Reading the interface of a minibinder for an HxlR-type protein

The binder covers a mostly helical surface of its target, a bacterial HTH hxlR-type domain-containing protein, where aromatic and aliphatic side chains lie among charged ones.

Target sequence: MRRLEGKWKLVILFHLFGGKLLRFSELERAIPAITQKMLIQQLRQMEADGVVRRIVHHQVPPKVEYGLTDWGQALCPALDAILKWADLREEMNNSET

Starting minibinder, 87 residues: SSELEKKEEAIVEKAAKELVIAYREGLKKIDKAAKDKGLSDEEYQKLKKEHEENLFKLMEFIGNIAKDYGDELAKLFEKFFYKFLAQ

This is the structural model for those sequences.
């Protein structure tokens, strides 16, 4: 499994921190390097993991948003610590090249 | 460097600690809901079991992210997780 898959999860989490609700297209625009296929795959995995929820507003026109579950919100401090750790590891790798 | 290793350990320790804190806060909420709604012992134990299952699911989620950066760091996270859970 490539390291980039974990990085995509962290980037997605970053955009959802603080109780944000974003549509799929808003996540695409926020993460221009991600392919549509990869974003769909990551969101499905994170939904299955219980961190992300998909919210369907049955209105006209229909509106679908993504956000953190209550569990994901409660874990924001832990997730923030992991994000800082990922940044530290990235700095180390770049310095060694 | 040893300074970098100390920073990594502290970050991993904090992540594990915060996960366990969140779990314990959730248990308090389940206890309160059980009393407020008069849940049966069976319903209460089911909620606690589901909460515990979610804890380990999220521990695995964080561990998989950590594994992308190195097995040693994932093992360290798991070690701290069980340490704090036992307290």
């Amino acid at each position: 499994m490539r390291r980039l898959e974990g990085k995509w999860k962290l980037v997605i989490l970053f955009h959802l921190f603080g109780g944000k609700l974003l549509r799929f297209s808003e996540l695409e625009r926020a993460i221009p390097a991600i392919t549509q296929k990869m974003l769909i795959q990551q969101l499905r995995q994170m939904e299955a993991d219980g961190v992300v929820r998909r919210i369907v507003h049955h209105q006209v026109p229909p509106k679908v948003e993504y956000g953190l579950t209550d569990w994901g919100q409660a874990l924001c401090p832990a997730l923030d610590a992991i994000l800082k750790w990922a940044d530290l590891r990235e700095e180390m790798n770049n310095s060694e090249t | 460097s040893s300074e970098l290793e100390k920073k990594e350990e502290a970050i991993v320790e904090k992540a594990a600690k915060e996960l366990v804190i969140a779990y314990r806060e959730g248990l308090k909420k389940i206890d309160k809901a059980a009393k407020d709604k008069g849940l049966s012992d069976e319903e209460y134990q089911k909620l606690k079991k589901e909460h515990e299952e979610n804890l380990f699911k999220l521990m695995e989620f964080i561990g998989n992210i950590a594994k992308d950066y190195g097995d040693e760091l994932a093992k360290l996270f798991e070690k701290f997780f069980y340490k704090f859970l036992a307290q």

All structures and outcomes here come from computer modelling rather than from experiments. Each mutant is built on and compared with the reference, the best design so far.

1. Does Phe61→Arg make the starting design bind better or worse? Prediction: worse; binding drops. The swap replaces an aromatic ring in binder helix 2 with a flexible, positively charged chain. Neither design is placed reliably on the target, so contacts cannot explain the drop.

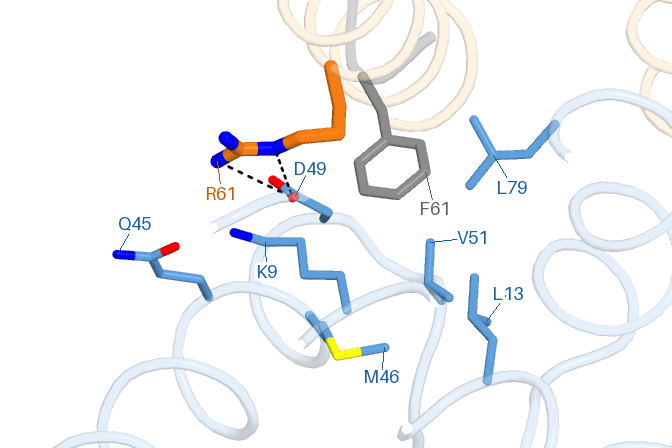
Phe61→Arg, with the old side chain gray, the new one orange, and target residues including Leu13, Met46 and Asp49 blue. Only one of the repeated predictions is pictured each time, with dashes for its possible hydrogen bonds; some don't hold up in repeat predictions, and the text doesn't count them.

2. Does Asp68→Gln improve binding? Prediction: no, it is roughly neutral. This helix 2 side chain grows longer and loses its negative charge, but the binder's position remains uncertain.

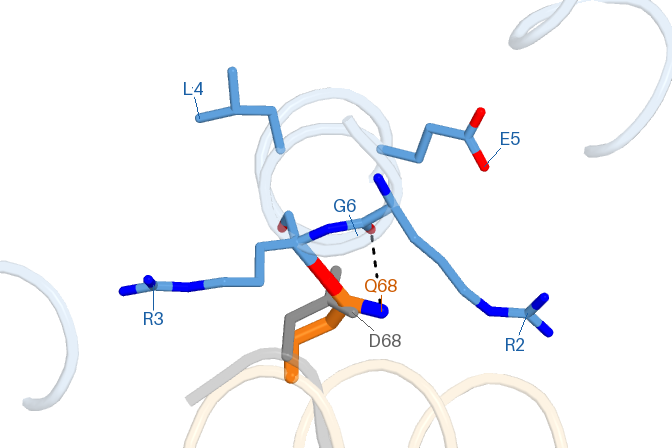
Asp68→Gln with target residues Arg2 through Gly6.

3. What is the expected outcome of Tyr23→Phe? Prediction: probably unchanged binding. Helix 1 keeps its ring and gives up a hydroxyl group. Neither model is dependable enough to show what that group might touch.

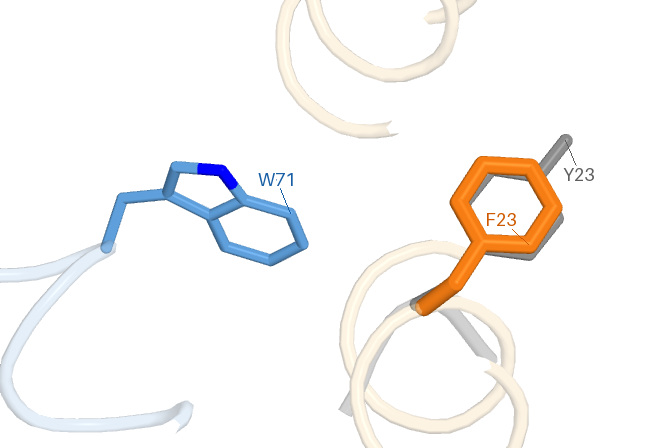
Tyr23→Phe with target Trp71.

4. Does Leu73→Ile damage the interface? Prediction: no, binding likely holds. The swap in helix 3 preserves size and hydrophobicity while moving the branch point toward the backbone. Contacts are unresolved both before and after.

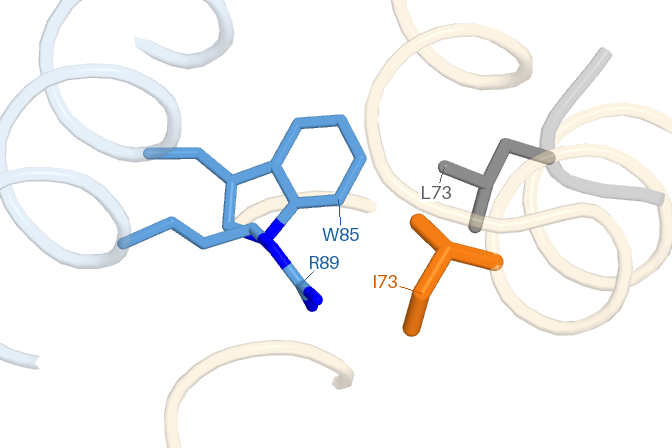
Leu73→Ile with target Trp85 and Arg89.

5. What does Gly70→Ser do to binding? Prediction: no meaningful shift. Serine adds a small polar group and restricts backbone freedom in a binder loop, but no trustworthy arrangement of the complex emerges.

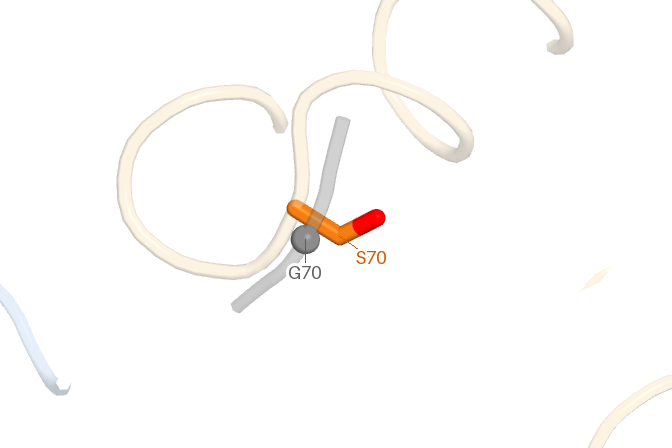
Gly70→Ser, with no target residue near enough to be drawn.

6. Can His51→Asn be regarded as beneficial? Prediction: no, it is inconsequential. A smaller amide replaces the imidazole ring in helix 2. Both can form hydrogen bonds, though neither design is positioned well enough to identify a partner.

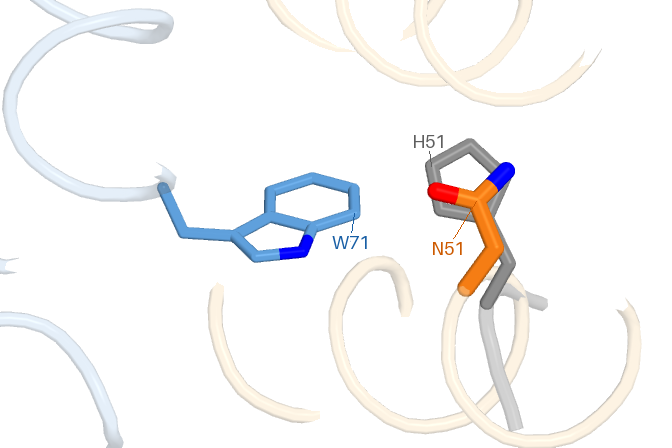
His51→Asn with target Trp71.

7. Does the Glu8→Gln mutant bind better or worse than the reference? Prediction: neither, it is about the same. The neutral glutamine in helix 1 forms a hydrogen bond to the backbone of target Trp85 and rests against target Trp85 and Leu88. The reference offers no reliable contacts for comparison.

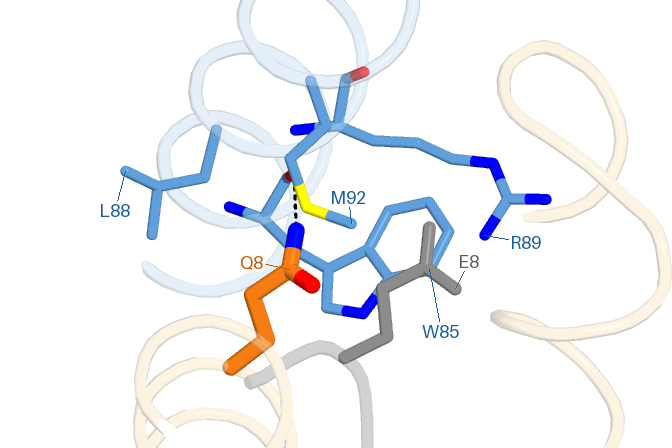
Glu8→Gln with target Trp85, Leu88, Arg89 and Met92.

8. Does Ala15→Tyr improve binding? Prediction: no, it makes binding worse. A large ring replaces a methyl group in helix 1. Crowding is possible, but neither complex is modelled firmly enough to tell. The starting design is still the reference.

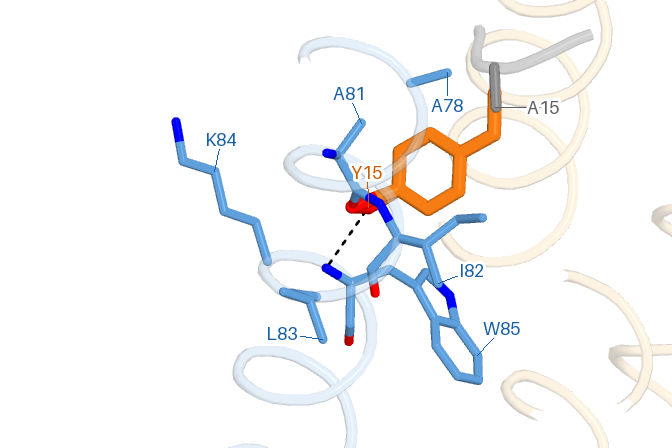
Ala15→Tyr with target residues including Ala78, Ala81, Ile82 and Trp85.

9. What should we expect from Leu58→Ser? Prediction: probably greatly improved binding. With leucine, the binder has no well-defined placement. With serine, this helix 2 position hydrogen-bonds to target Trp71 and fits against target Trp71 and Leu75. Tryptophan carries an NH on an otherwise nonpolar ring system, so a small hydroxyl-bearing neighbour may satisfy it where leucine would get in the way. This mutant becomes the reference.

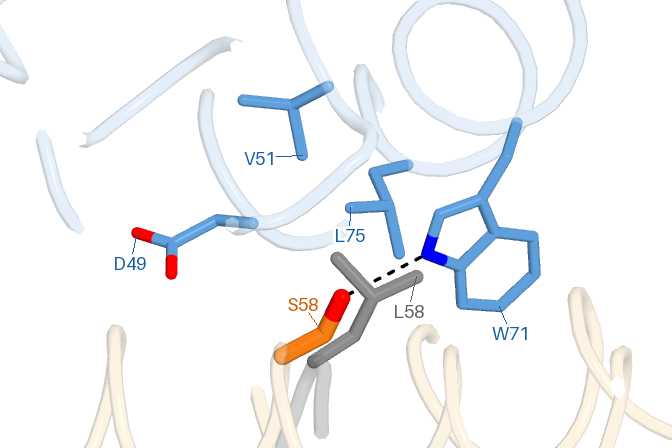
Leu58→Ser with target Asp49, Val51, Trp71 and Leu75.

10. Does Glu8→Trp harm the interface? Prediction: yes, binding likely suffers. In the current reference, this helix 1 glutamate lies against target Trp85 and Arg89, with a hydrogen bond to the first and a salt bridge to the second. Tryptophan touches target Trp85 and Met92 but makes neither polar link, and its bulk apparently does not compensate. Glutamine was tolerated here, but it keeps glutamate's shape and was tried in a different background.

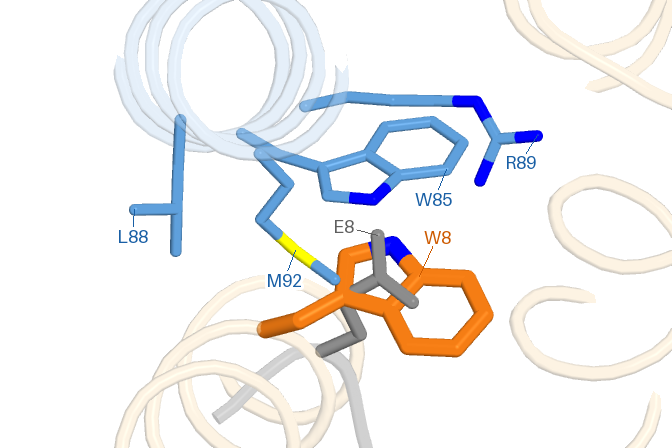
Glu8→Trp with target Trp85, Leu88, Arg89 and Met92.

11. What is the binding outcome of Ile11→Leu? Prediction: an improvement. Isoleucine in helix 1 meets only target Trp85, while leucine also reaches target Lys84. Binder Val12 gains contact with target Trp85, and binder Phe61 with target Met46 and Asp49. In exchange, target Arg89 loses its packing with binder Glu8 and its hydrogen bond to the backbone of binder Tyr69, and binder Ile65 leaves target Gly6. The different branching may let the helices settle more favorably. The swap is carried forward.

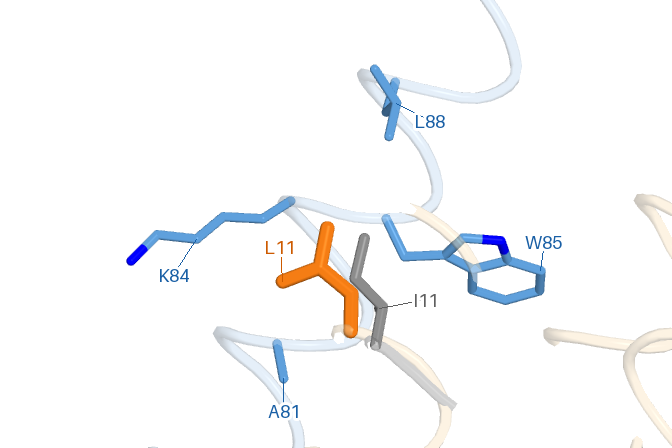
Ile11→Leu with target Ala81, Lys84, Trp85 and Leu88.

12. Is Leu11→Tyr beneficial for engaging the target? Prediction: no, it makes little difference. Tyrosine keeps the contacts with target Lys84 and Trp85 and adds target Leu88. Binder Glu8 and Tyr69 also recover their lost links to target Arg89. Extra contacts thus need not mean stronger predicted binding, and leucine stays.

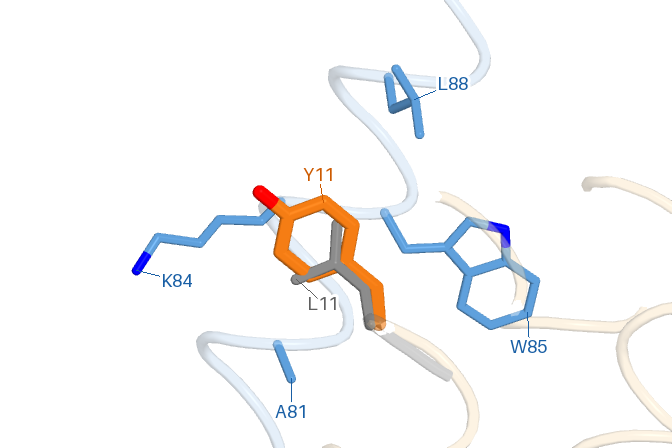
Leu11→Tyr with target Ala81, Lys84, Trp85 and Leu88.

13. Is binding better or worse with Glu5→Ser? Prediction: neither, it stays about the same. Neither side chain keeps a consistent contact with the target from this spot early in helix 1, which probably explains why the charge is dispensable. The reference is unchanged.

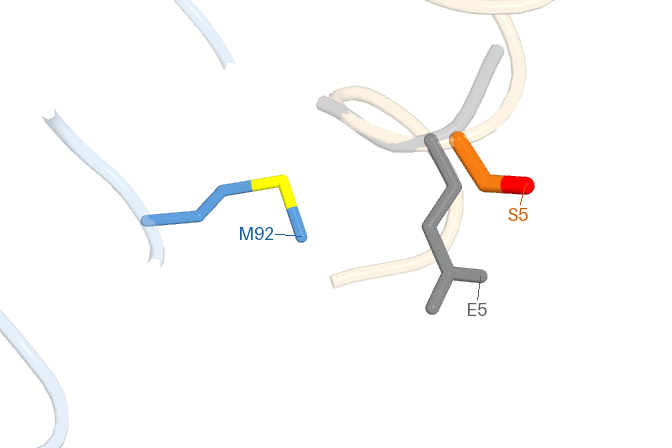
Glu5→Ser with target Met92.

14. Does Phe61→Lys strengthen binding? Prediction: no, it weakens it. From helix 2, phenylalanine nestles among target Lys9, Leu13, Met46, Asp49 and Val51. Lysine trades all that packing for a salt bridge with target Asp49. Binder Ile65 also loses target Leu10, and binder Asp68 loses its hydrogen bond to the backbone of target Gly6. Together with the earlier arginine mutant, this suggests that the largely hydrophobic patch suits a ring better than a positive charge, despite the nearby aspartate.

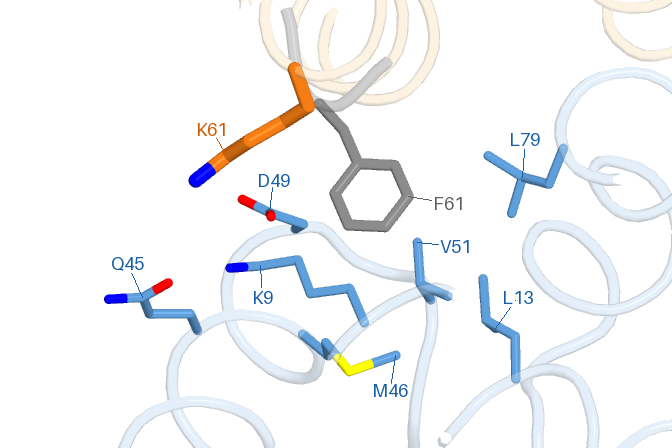
Phe61→Lys with target residues including Lys9, Leu13, Met46, Asp49 and Val51.

15. What is the expected effect of Leu73→Ala? Prediction: probably improved binding. Leucine in helix 3 leans on target Trp85 and Arg89, whereas alanine touches only the tryptophan. Binder Glu8 also loses its hydrogen bond to target Trp85. These losses do not explain the gain. Relief of crowding is one possibility, consistent with the neutral result for the equally bulky isoleucine. Alanine joins the reference.

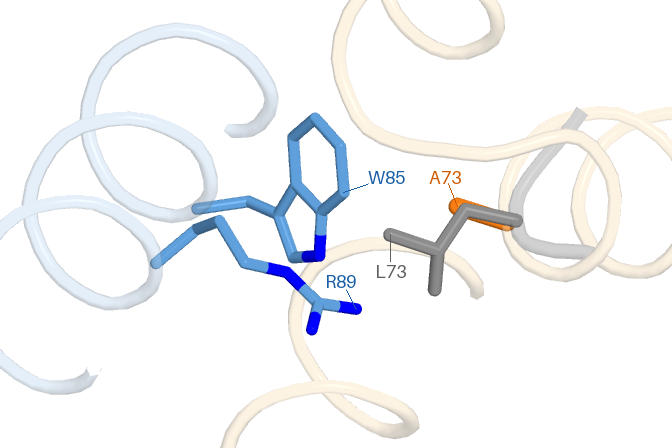
Leu73→Ala with target Trp85 and Arg89.

16. Does Ala22→Tyr damage the interface? Prediction: yes, binding likely suffers. Alanine in helix 1 sits against target Trp71 and Ala74, and tyrosine keeps only the latter. Target Trp71 also loses binder His51 while picking up binder Lys57 and Phe61, and Phe61 parts from target Lys9 and Met46. The large ring seems to disturb a close fit, with effects reaching helix 2. Alanine stays.

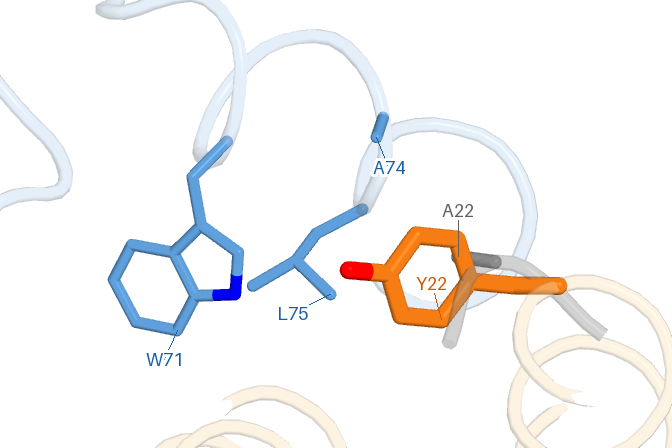
Ala22→Tyr with target Trp71, Ala74 and Leu75.

The best design overall carries Ile11→Leu + Leu58→Ser + Leu73→Ala. It is predicted to bind far better than the start, and its interface is modelled with confidence.

Final sequence: SSELEKKEEALVEKAAKELVIAYREGLKKIDKAAKDKGLSDEEYQKLKKEHEENLFKSMEFIGNIAKDYGDEAAKLFEKFFYKFLAQ

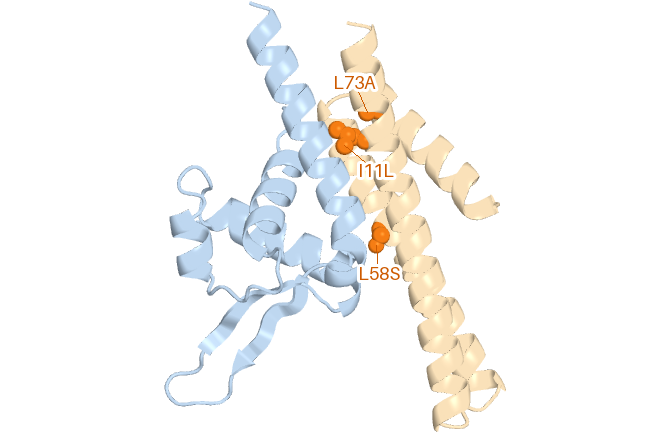
The final complex, with the target pale blue, the binder pale orange, and side chains that differ from the start as orange spheres.

The predictions favor a binder that fits three parts of this target. Around target Trp71, they favor small side chains: a hydrogen-bonding serine at binder position 58, the source of the largest gain, and alanine at 22. On the patch formed by target Leu13, Met46, Val51 and Leu79, they favor phenylalanine at binder position 61. Nearby, binder Ile62 and Ile65 extend the hydrophobic contact, although neither is varied here.

Around target Trp85, the favored binder residues are leucine at 11, where tyrosine does about as well, and a compact alanine at 73. Glutamate at binder position 8 supplies a salt bridge to target Arg89, as does the untested binder Glu72.

The predictions argue against a positive charge at binder position 61, leucine at 58, and large aromatic rings at 8, 15 or 22. On this surface they favor side chains sized to fit around the target's own tryptophans, even when that means giving up a contact.